# Fitting an antibody to a HEPN domain

How can one binding surface satisfy acidic and basic side chains, exposed backbone and small nonpolar patches at once? Burying a polar group strips away its water, and that cost must be repaid by a suitable partner. This is the problem posed by a site of helices and loops on a HEPN domain-containing protein from Candidatus Bathyarchaeota archaeon. All structures and binding outcomes here are computed, not measured.

Target: MEPALRGIIEKVIDEELSDDKLGSNHSVFNAFKDRGLIDSVSSAMFGRVYMRAYQAWLDYKASHAEEPRPEEAVELVRIFETRAIEIKSKITGIASL

Starting antibody Fv: VH: EVQLVQSGAEVKKPGSSVKVSCKASGGTSDSYSYSWVRQAPGQGLEWMGVIIPKFGSRNYAQKFQGRVTITADESTSTAYMELSSLRSEDTAVYYCARGDKDRKTKRKSAYWGQGTLVTVSS VL: NFMLTQPHSVSESPGKTVTISCTRSSGIIVLAFVQWYQQRPGSAPTTVIYDNDNRQSGVPDRFSGSIDSSSNSASLTISGLKTEDEADYYCQSLDISTDENVFGGGTKLTVL

This is the structural model for those sequences.
Amino acid sequence: MEPALRGIIEKVIDEELSDDKLGSNHSVFNAFKDRGLIDSVSSAMFGRVYMRAYQAWLDYKASHAEEPRPEEAVELVRIFETRAIEIKSKITGIASL
Amino acid sequence: EVQLVQSGAEVKKPGSSVKVSCKASGGTSDSYSYSWVRQAPGQGLEWMGVIIPKFGSRNYAQKFQGRVTITADESTSTAYMELSSLRSEDTAVYYCARGDKDRKTKRKSAYWGQGTLVTVSS
Amino acid sequence: NFMLTQPHSVSESPGKTVTISCTRSSGIIVLAFVQWYQQRPGSAPTTVIYDNDNRQSGVPDRFSGSIDSSSNSASLTISGLKTEDEADYYCQSLDISTDENVFGGGTKLTVL
Repeated sequence: MEPALRGIIEKVIDEELSDDKLGSNHSVFNAFKDRGLIDSVSSAMFGRVYMRAYQAWLDYKASHAEEPRPEEAVELVRIFETRAIEIKSKITGIASL
Repeated sequence: EVQLVQSGAEVKKPGSSVKVSCKASGGTSDSYSYSWVRQAPGQGLEWMGVIIPKFGSRNYAQKFQGRVTITADESTSTAYMELSSLRSEDTAVYYCARGDKDRKTKRKSAYWGQGTLVTVSS
Repeated sequence: NFMLTQPHSVSESPGKTVTISCTRSSGIIVLAFVQWYQQRPGSAPTTVIYDNDNRQSGVPDRFSGSIDSSSNSASLTISGLKTEDEADYYCQSLDISTDENVFGGGTKLTVL
């Protein structure tokens, strides 16, 4: 994964982990859980962070007239594995004591 | 540093409701939370629910779903917990806890009120 | 929900070190964020440790928190034990599968 693309993905993750983004997403997913549409607010929030990063990857490739490569998909997963504790901490911190 | 002052002790009859208040002073986060935690005599701590006032987000423990309502008034920095259909086993000290930023780490941690004794007796 | 299991009581002499365990019944503790609260007799709880190992401002540095993945547990360690440390201690974590905060049963620390 080229450094420019990695930088964009990391920045999108950082933006999704802001208090405002996490709080508003918690409100939406909590409403879904109350209606029985999902079982876990925290899991849905993690999935949203991933999908935003995934979309940033696809947007970057499209804007450069390039196809997404399988090794880039592996690296995207590795970014999330590396940051998993941080991401879960910020997500759970919204409603945790 | 945030400080929390709760309303005074209450004696209630079975089947009635109680509403406990928790007034905050200080605090540095605009995304703070209020949790309510109770403790029956001689027992441990039991979480009841949370509100995040900025987003109007509420989540209740399944045990209390349908009986508990947690609200907040940001203009007065006050959170409320209302428990309905009271039973004798609801006799407990009720604590509020505010998740607010620790000055050192900028991460949220809990600051506790003094507690409110609610006694339910026939 | 998972359970957080604590010893019912522990005791140690002034000046010594005590460790209070908090064992998670399901899931992996290293992926949890554990808080520790102190409750002196007749008083409200106060936060000692949050997010596994951060002391709340004003808590003495003789209090520390840790995670042990081999035993699937969190620990609160109090060194240089003082008589004022005599209290009940509770661990707590969020259950992400139910979005409920779970407390351990509490540990009564006696300082002899």

Binder residues are marked HC (heavy chain) or LC (light chain), and unmarked residues belong to the target. Numbering runs sequentially along each chain. Each trial is built on and compared with the current lead, initially the starting Fv.

## The light chain and the target's C-terminal end

Trial 1 makes LC L31W + LC Q92W. The leucine grazes K88, and the glutamine rests against L97, the target's last residue. Does the variant retain, exceed or fall short of the current lead's predicted binding?

It roughly retains it, and the lead stays. LC W31 lies against A84 and K88 and forms a backbone hydrogen bond to K88, while LC W92 contacts S96. HC R107 loses its hydrogen bond to S89, so gains and losses may cancel.

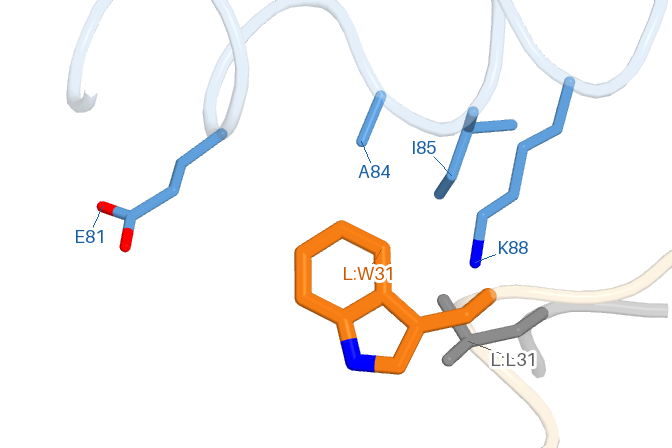
LC L31W near target A84, I85 and K88, with the old side chain gray, the new one orange and target residues blue. Each close-up shows one of several predicted models, with close polar atoms joined by dashes; the text counts only contacts that most of the models share.

Trial 2 makes HC G99V + LC L94F. The glycine has no steady target contact, and the leucine touches T92. True or false: the variant is predicted to bind less tightly than the current lead?

False; it is predicted to bind more tightly and becomes the lead. HC V99 meets L97, and LC F94 spreads across T92, A95 and S96. Both larger side chains plausibly bury more of the target's C-terminal end, though their contributions cannot be separated here.

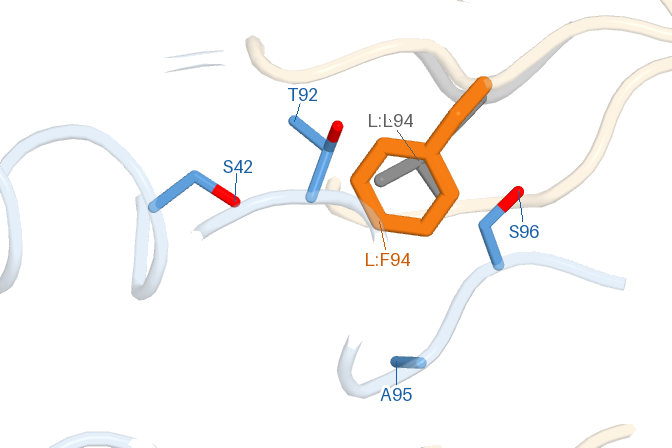
LC L94F with target T92, A95 and S96.

## Charged and polar partners

Trial 3 makes HC R103L + LC D99T. The arginine only brushes D19 and D20. The aspartate forms a salt bridge with K33, contacts S40 and V41, and hydrogen-bonds to the S42 side chain and the backbone of V41 and S42. Is predicted binding tighter or looser?

Far looser, and the pair is dropped. No reliable bound arrangement emerges, so there are no new contacts to read. The aspartate's extensive network makes its removal the likelier cause.

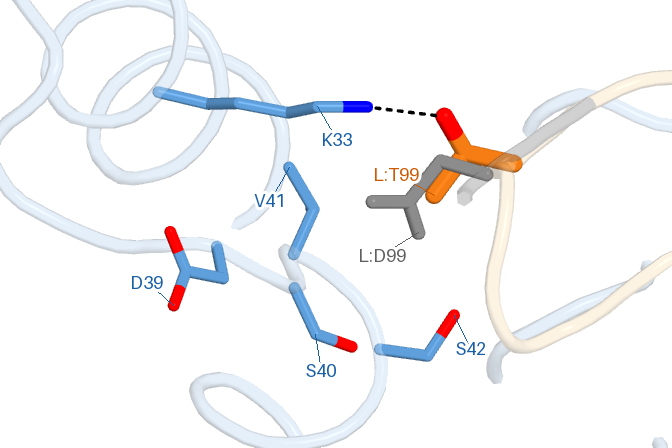
LC D99T with target K33, S40, V41 and S42.

Trial 4 makes LC I96D. The isoleucine lies against S42, K88 and T92, and its backbone hydrogen-bonds to S40. Is the mutation tolerated without loss of predicted affinity?

Yes, and predicted affinity even improves, so this becomes the lead. LC D96 keeps the backbone bond and forms a salt bridge with K88. Pairing with the lysine's charge appears to be worth more than the nonpolar contacts given up.

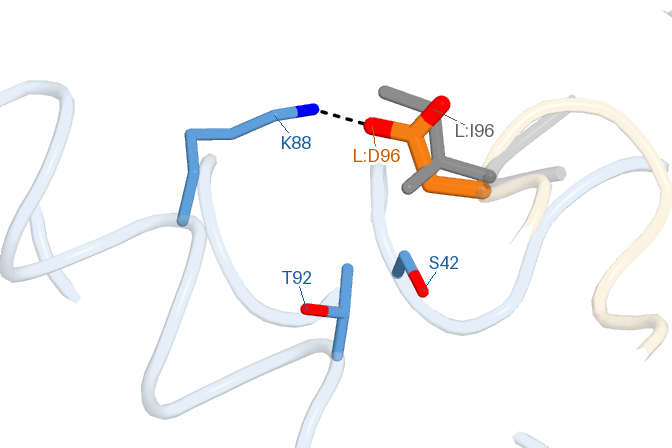
LC I96D with target S42, K88 and T92.

Trial 5 makes HC R58A, at a residue whose backbone hydrogen-bonds to N30. What does this do to modelled binding?

It leaves it about unchanged, and the lead stays. HC A58 only grazes D34. HC S33 gains contact with I94, while the salt bridge from HC K54 to D20 disappears. The arginine side chain seems dispensable, as fits a residue that engages through its backbone.

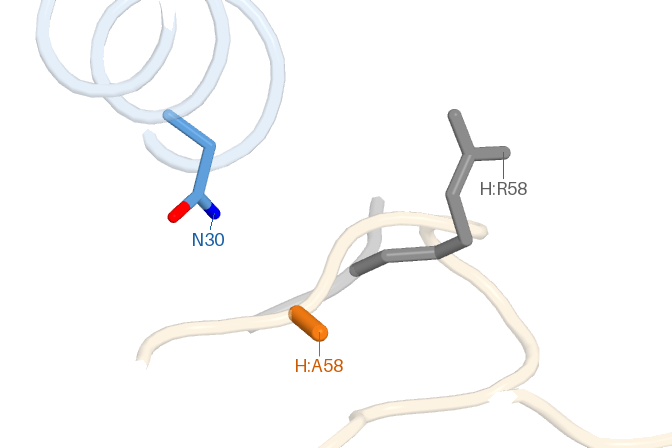
HC R58A beside target N30.

Trial 6 makes LC D99L alone, replacing the aspartate that links K33 with the stretch from S40 to S42. Should this mutation be avoided?

Yes, predicted binding drops sharply, and the lead is kept. The variant cannot be placed on the target with confidence. Leucine resembles aspartate in shape but neither carries a charge nor accepts side-chain hydrogen bonds, which suggests that filling this space is not enough.

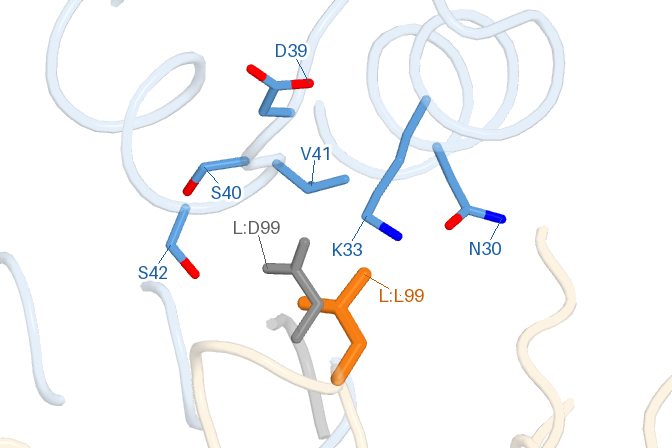
LC D99L with target K33, S40, V41 and S42.

Trial 7 makes LC Q35V + LC D99H. The glutamine hydrogen-bonds to the L97 backbone, and the aspartate holds its network with K33, V41 and S42. Does predicted binding match, exceed or fall short of the current lead's?

It falls far short, and neither mutation is kept. LC V35 scarcely reaches L97. LC H99 touches V41 and hydrogen-bonds to H26, but lacks the salt bridge and the bonds to V41 and S42. Lost polar contacts at either position could be responsible.

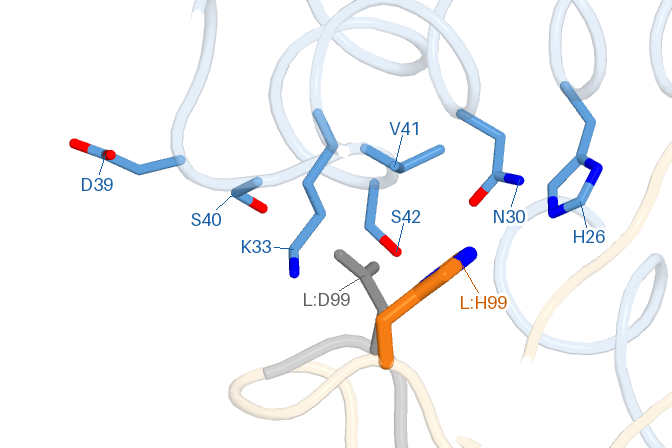
LC D99H with target H26, K33, V41 and S42.

## Packing against the helices

Trial 8 makes LC F94Q, replacing the ring that covers T92, A95 and S96. True or false: the variant is expected to bind less tightly than the current lead?

True, and the phenylalanine stays. LC Q94 hydrogen-bonds to the T92 backbone and touches S96, but no longer covers A95. A new hydrogen bond apparently does not repay the loss of broad aromatic packing.

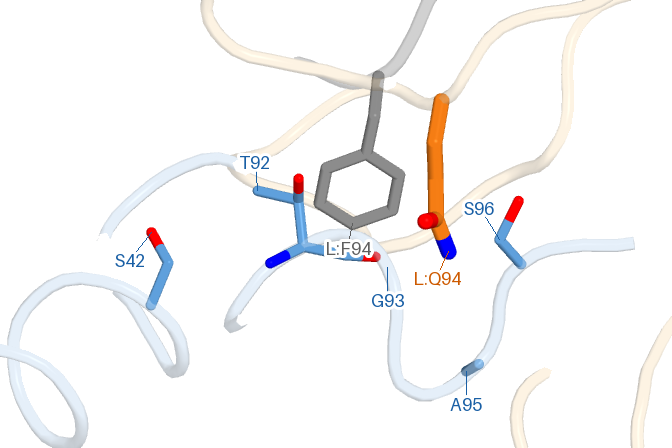
LC F94Q with target T92, A95 and S96.

Trial 9 makes HC I52L + HC R58A + LC F33P. The isoleucine touches I94, the arginine's backbone bonds to N30, and the phenylalanine touches S89. Is modelled binding tighter or looser?

Tighter, and all three mutations enter the lead. HC L52 reaches H26 as well as I94, while HC A58 and LC P33 preserve the old contacts. Elsewhere, HC N59 bonds to N30 and HC K108 pairs with D19. Leucine's different branching may fit better, but no mutation can take sole credit, and HC R58A alone is about neutral.

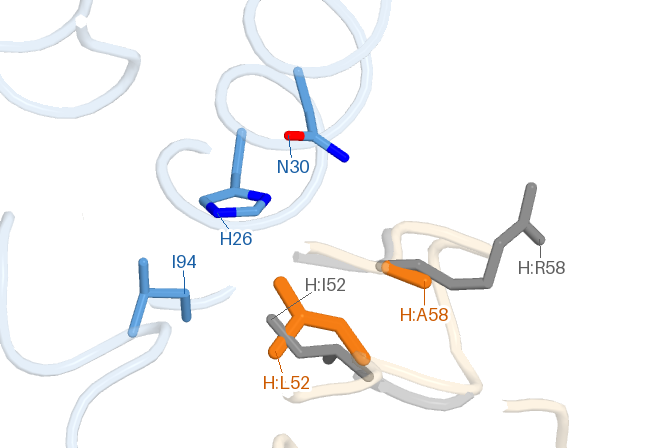
HC I52L + HC R58A with target H26, N30 and I94.

Trial 10 makes HC F55T + HC N59W. The phenylalanine lies across D20, G23 and S24, with a backbone hydrogen bond to S27, and the asparagine bonds to N30. Is the pair tolerated without loss of predicted affinity?

No, predicted affinity is lost, and the lead stands. HC T55 touches only S27, while HC W59 contacts H26, N30 and A95. A helical glycine such as G23 leaves room for a flat ring, and threonine probably cannot fill it. The tryptophan may also disturb its neighbors.

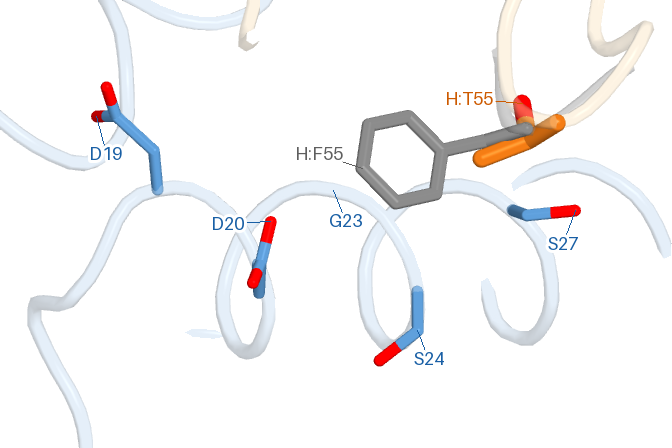
HC F55T with target D20, G23, S24 and S27.

Trial 11 makes HC V50E + HC L52E + HC S57R. The valine touches A95, and the leucine H26 and I94. The serine rests on S27 and hydrogen-bonds to H26 and N30. What happens to computed binding?

It is severely impaired, and the lead is unchanged. HC E50 only skims H26 and A95, and HC E52 only G23. HC R57 contacts N30 and A31 and forms a salt bridge with D34. Placing two charges against largely nonpolar surface probably costs more than that bridge returns.

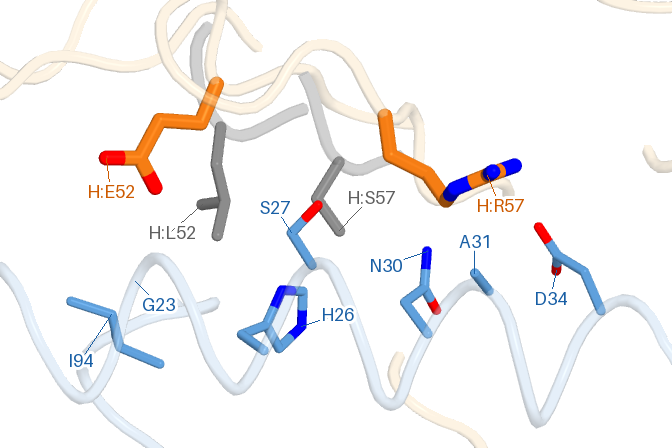
HC L52E + HC S57R with target H26, N30, D34 and I94.

Trial 12 makes HC S35T + HC L52D + LC S97G. HC S35 touches L97, the leucine spans H26 and I94, and LC S97 brushes D39 and S40. Should this combination be avoided?

Yes, predicted binding falls steeply, and it is discarded. HC T35 still touches L97 and LC G97 grazes K33, but HC D52 has no steady target contact. Losing the leucine's packing is a likely cause, shared with trial 11, although glycine may also loosen its loop.

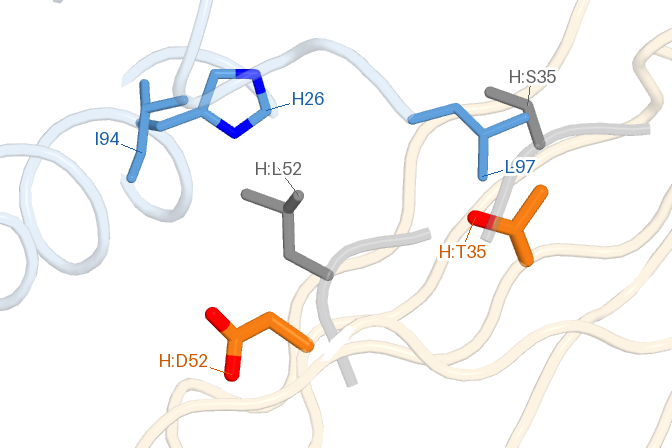
HC S35T + HC L52D with target H26, I94 and L97.

Trial 13 makes HC F55S + LC P33A. The phenylalanine covers D20, G23 and S24, and the proline touches S89. Does the variant retain, exceed or fall short of the current lead's predicted binding?

It falls short and is set aside. HC S55 hardly reaches S27, and LC A33 makes no steady contact. Either smaller side chain could account for this, though the parallel with trial 10 suggests that the ring matters.

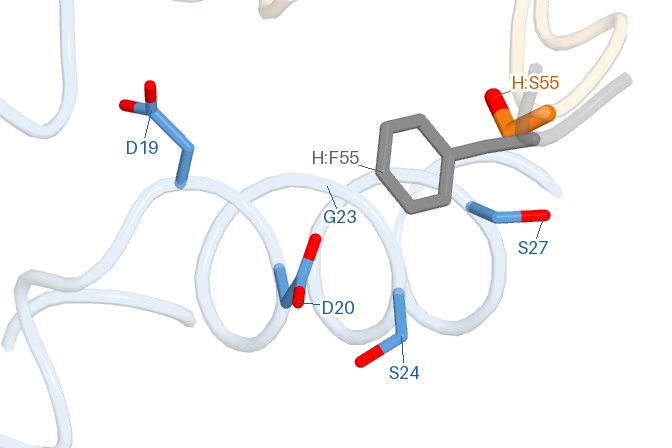
HC F55S with target D20, G23, S24 and S27.

## Hydrogen bonds around N30 and L97

Trial 14 makes HC S35T + HC V50N + HC N59D. The serine touches L97, the valine touches A95, and the asparagine bonds to N30. True or false: predicted binding is weaker than the current lead's?

True, by a wide margin, so the lead stays. HC T35 keeps its contact, HC N50 bonds to the A95 backbone, and HC D59 bonds to H26 and N30. However, LC Q35 loses its bond to L97 and HC K108 its bridge to D19. The new bonds may not cover these losses and the cost of burying polar groups.

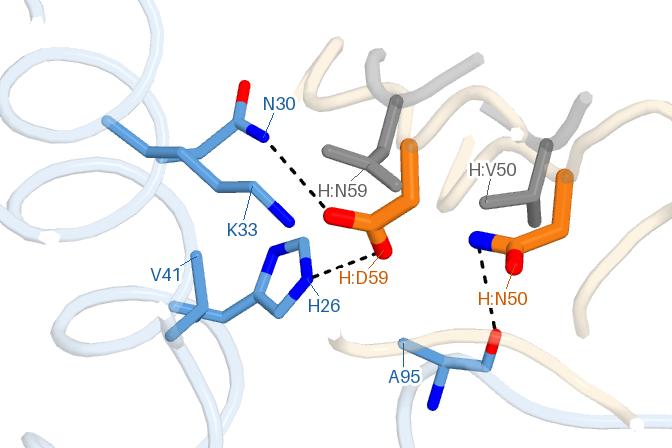
HC V50N + HC N59D with target H26, N30 and A95.

Trial 15 makes HC V99I + LC D99R + LC N101S. The valine touches L97, and the aspartate engages K33 and S40 through S42. The asparagine contacts S96 and L97 and bonds to the backbone of A95 and L97. Is predicted binding tighter or looser?

Much looser, and nothing is carried forward. HC I99 and LC S101 still touch L97, with the serine now bonding to the S96 backbone. LC R99 bonds to N30, lies against K33 and pairs with D34. The charge reversal abandons the V41 and S42 network, probably a major part of the loss.

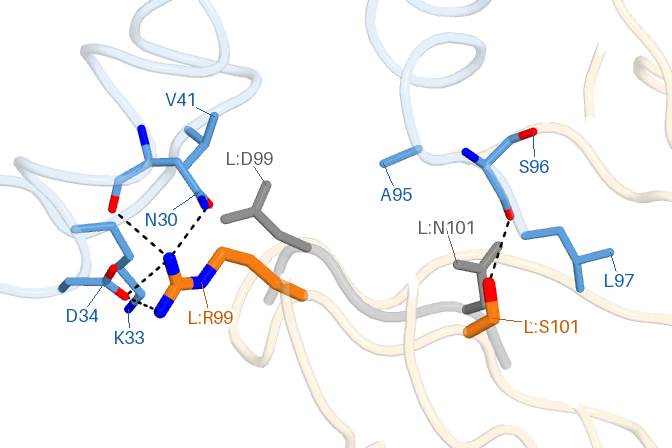
LC D99R + LC N101S with target N30, K33, D34, S96 and L97.

Trial 16 makes HC S31R + HC N59D. The serine touches D19, and the asparagine bonds to N30. Is the pair tolerated without loss of modelled affinity?

No, modelled affinity declines, and the lead holds. HC R31 touches I94 and forms a salt bridge with D19, while HC D59 trades the N30 bond for a bridge with K33. These contacts look favorable and do not readily explain the result.

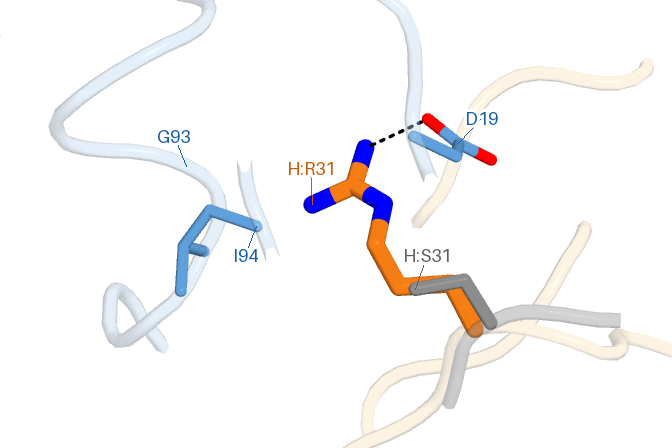
HC S31R with target D19, G93 and I94.

Trial 17 makes LC V30K + LC Q35L. The valine grazes I85, and the glutamine bonds to the L97 backbone. What does the pair do to predicted binding?

It greatly impairs it and is not kept. LC K30 still only grazes I85, LC L35 makes marginal contact with L97, and LC F94 loses its hold on A95 and S96. As in trial 7, a nonpolar side chain cannot replace the glutamine's hydrogen bond, which may unsettle the target's tail. Neither trial isolates that effect.

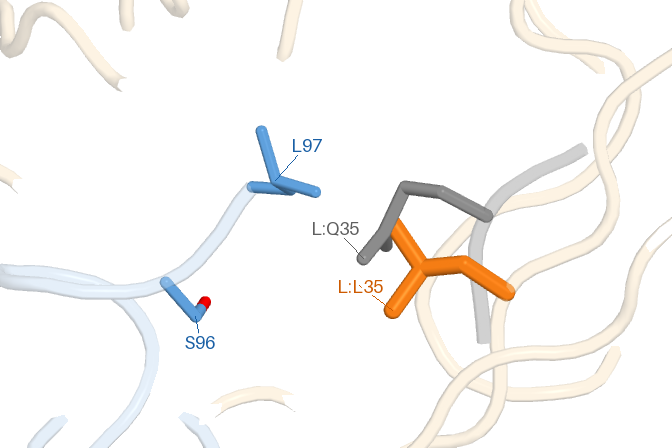
LC Q35L with target S96 and L97.

## The whole interface

The best design overall is the lead from trial 9, predicted to bind far better than the start and modelled with a confident interface. It carries HC I52L + HC R58A + HC G99V + LC F33P + LC L94F + LC I96D.

Its sequence: VH: EVQLVQSGAEVKKPGSSVKVSCKASGGTSDSYSYSWVRQAPGQGLEWMGVILPKFGSANYAQKFQGRVTITADESTSTAYMELSSLRSEDTAVYYCARVDKDRKTKRKSAYWGQGTLVTVSS VL: NFMLTQPHSVSESPGKTVTISCTRSSGIIVLAPVQWYQQRPGSAPTTVIYDNDNRQSGVPDRFSGSIDSSSNSASLTISGLKTEDEADYYCQSFDDSTDENVFGGGTKLTVL

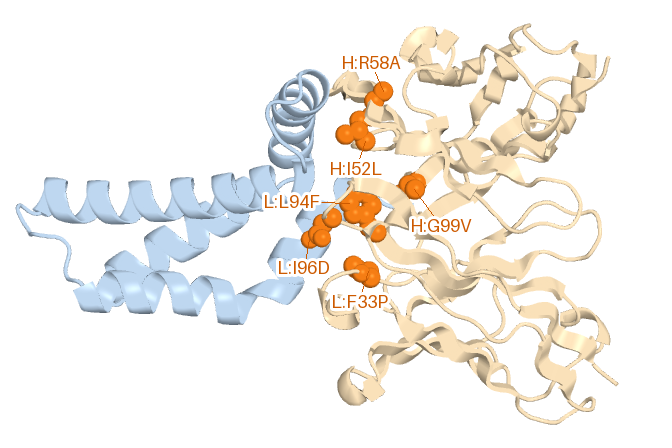
The final complex, with the target pale blue, the binder pale orange and side chains that differ from the start as orange spheres.

What does this target want from a binder? Single mutations give the firmest answers. The predictions favor aspartate at LC 99, engaging K33, V41 and S42, another aspartate at LC 96 facing K88, and phenylalanine at LC 94 over T92, A95 and S96. HC 58 accepts either arginine or alanine.

Combined mutations suggest, less firmly, nonpolar side chains at HC 50 against A95, HC 52 against H26 and I94, and HC 99 against L97, with an aromatic ring at HC 55 over G23. They also favor neutral amides at LC 35 for the L97 backbone and at HC 59 for N30.

The predictions argue against replacing LC D99, putting acidic residues at HC 50 or HC 52, shrinking HC F55 or making LC 35 nonpolar. They also warn against judging a variant by its new salt bridges or hydrogen bonds without asking which contacts it gives up.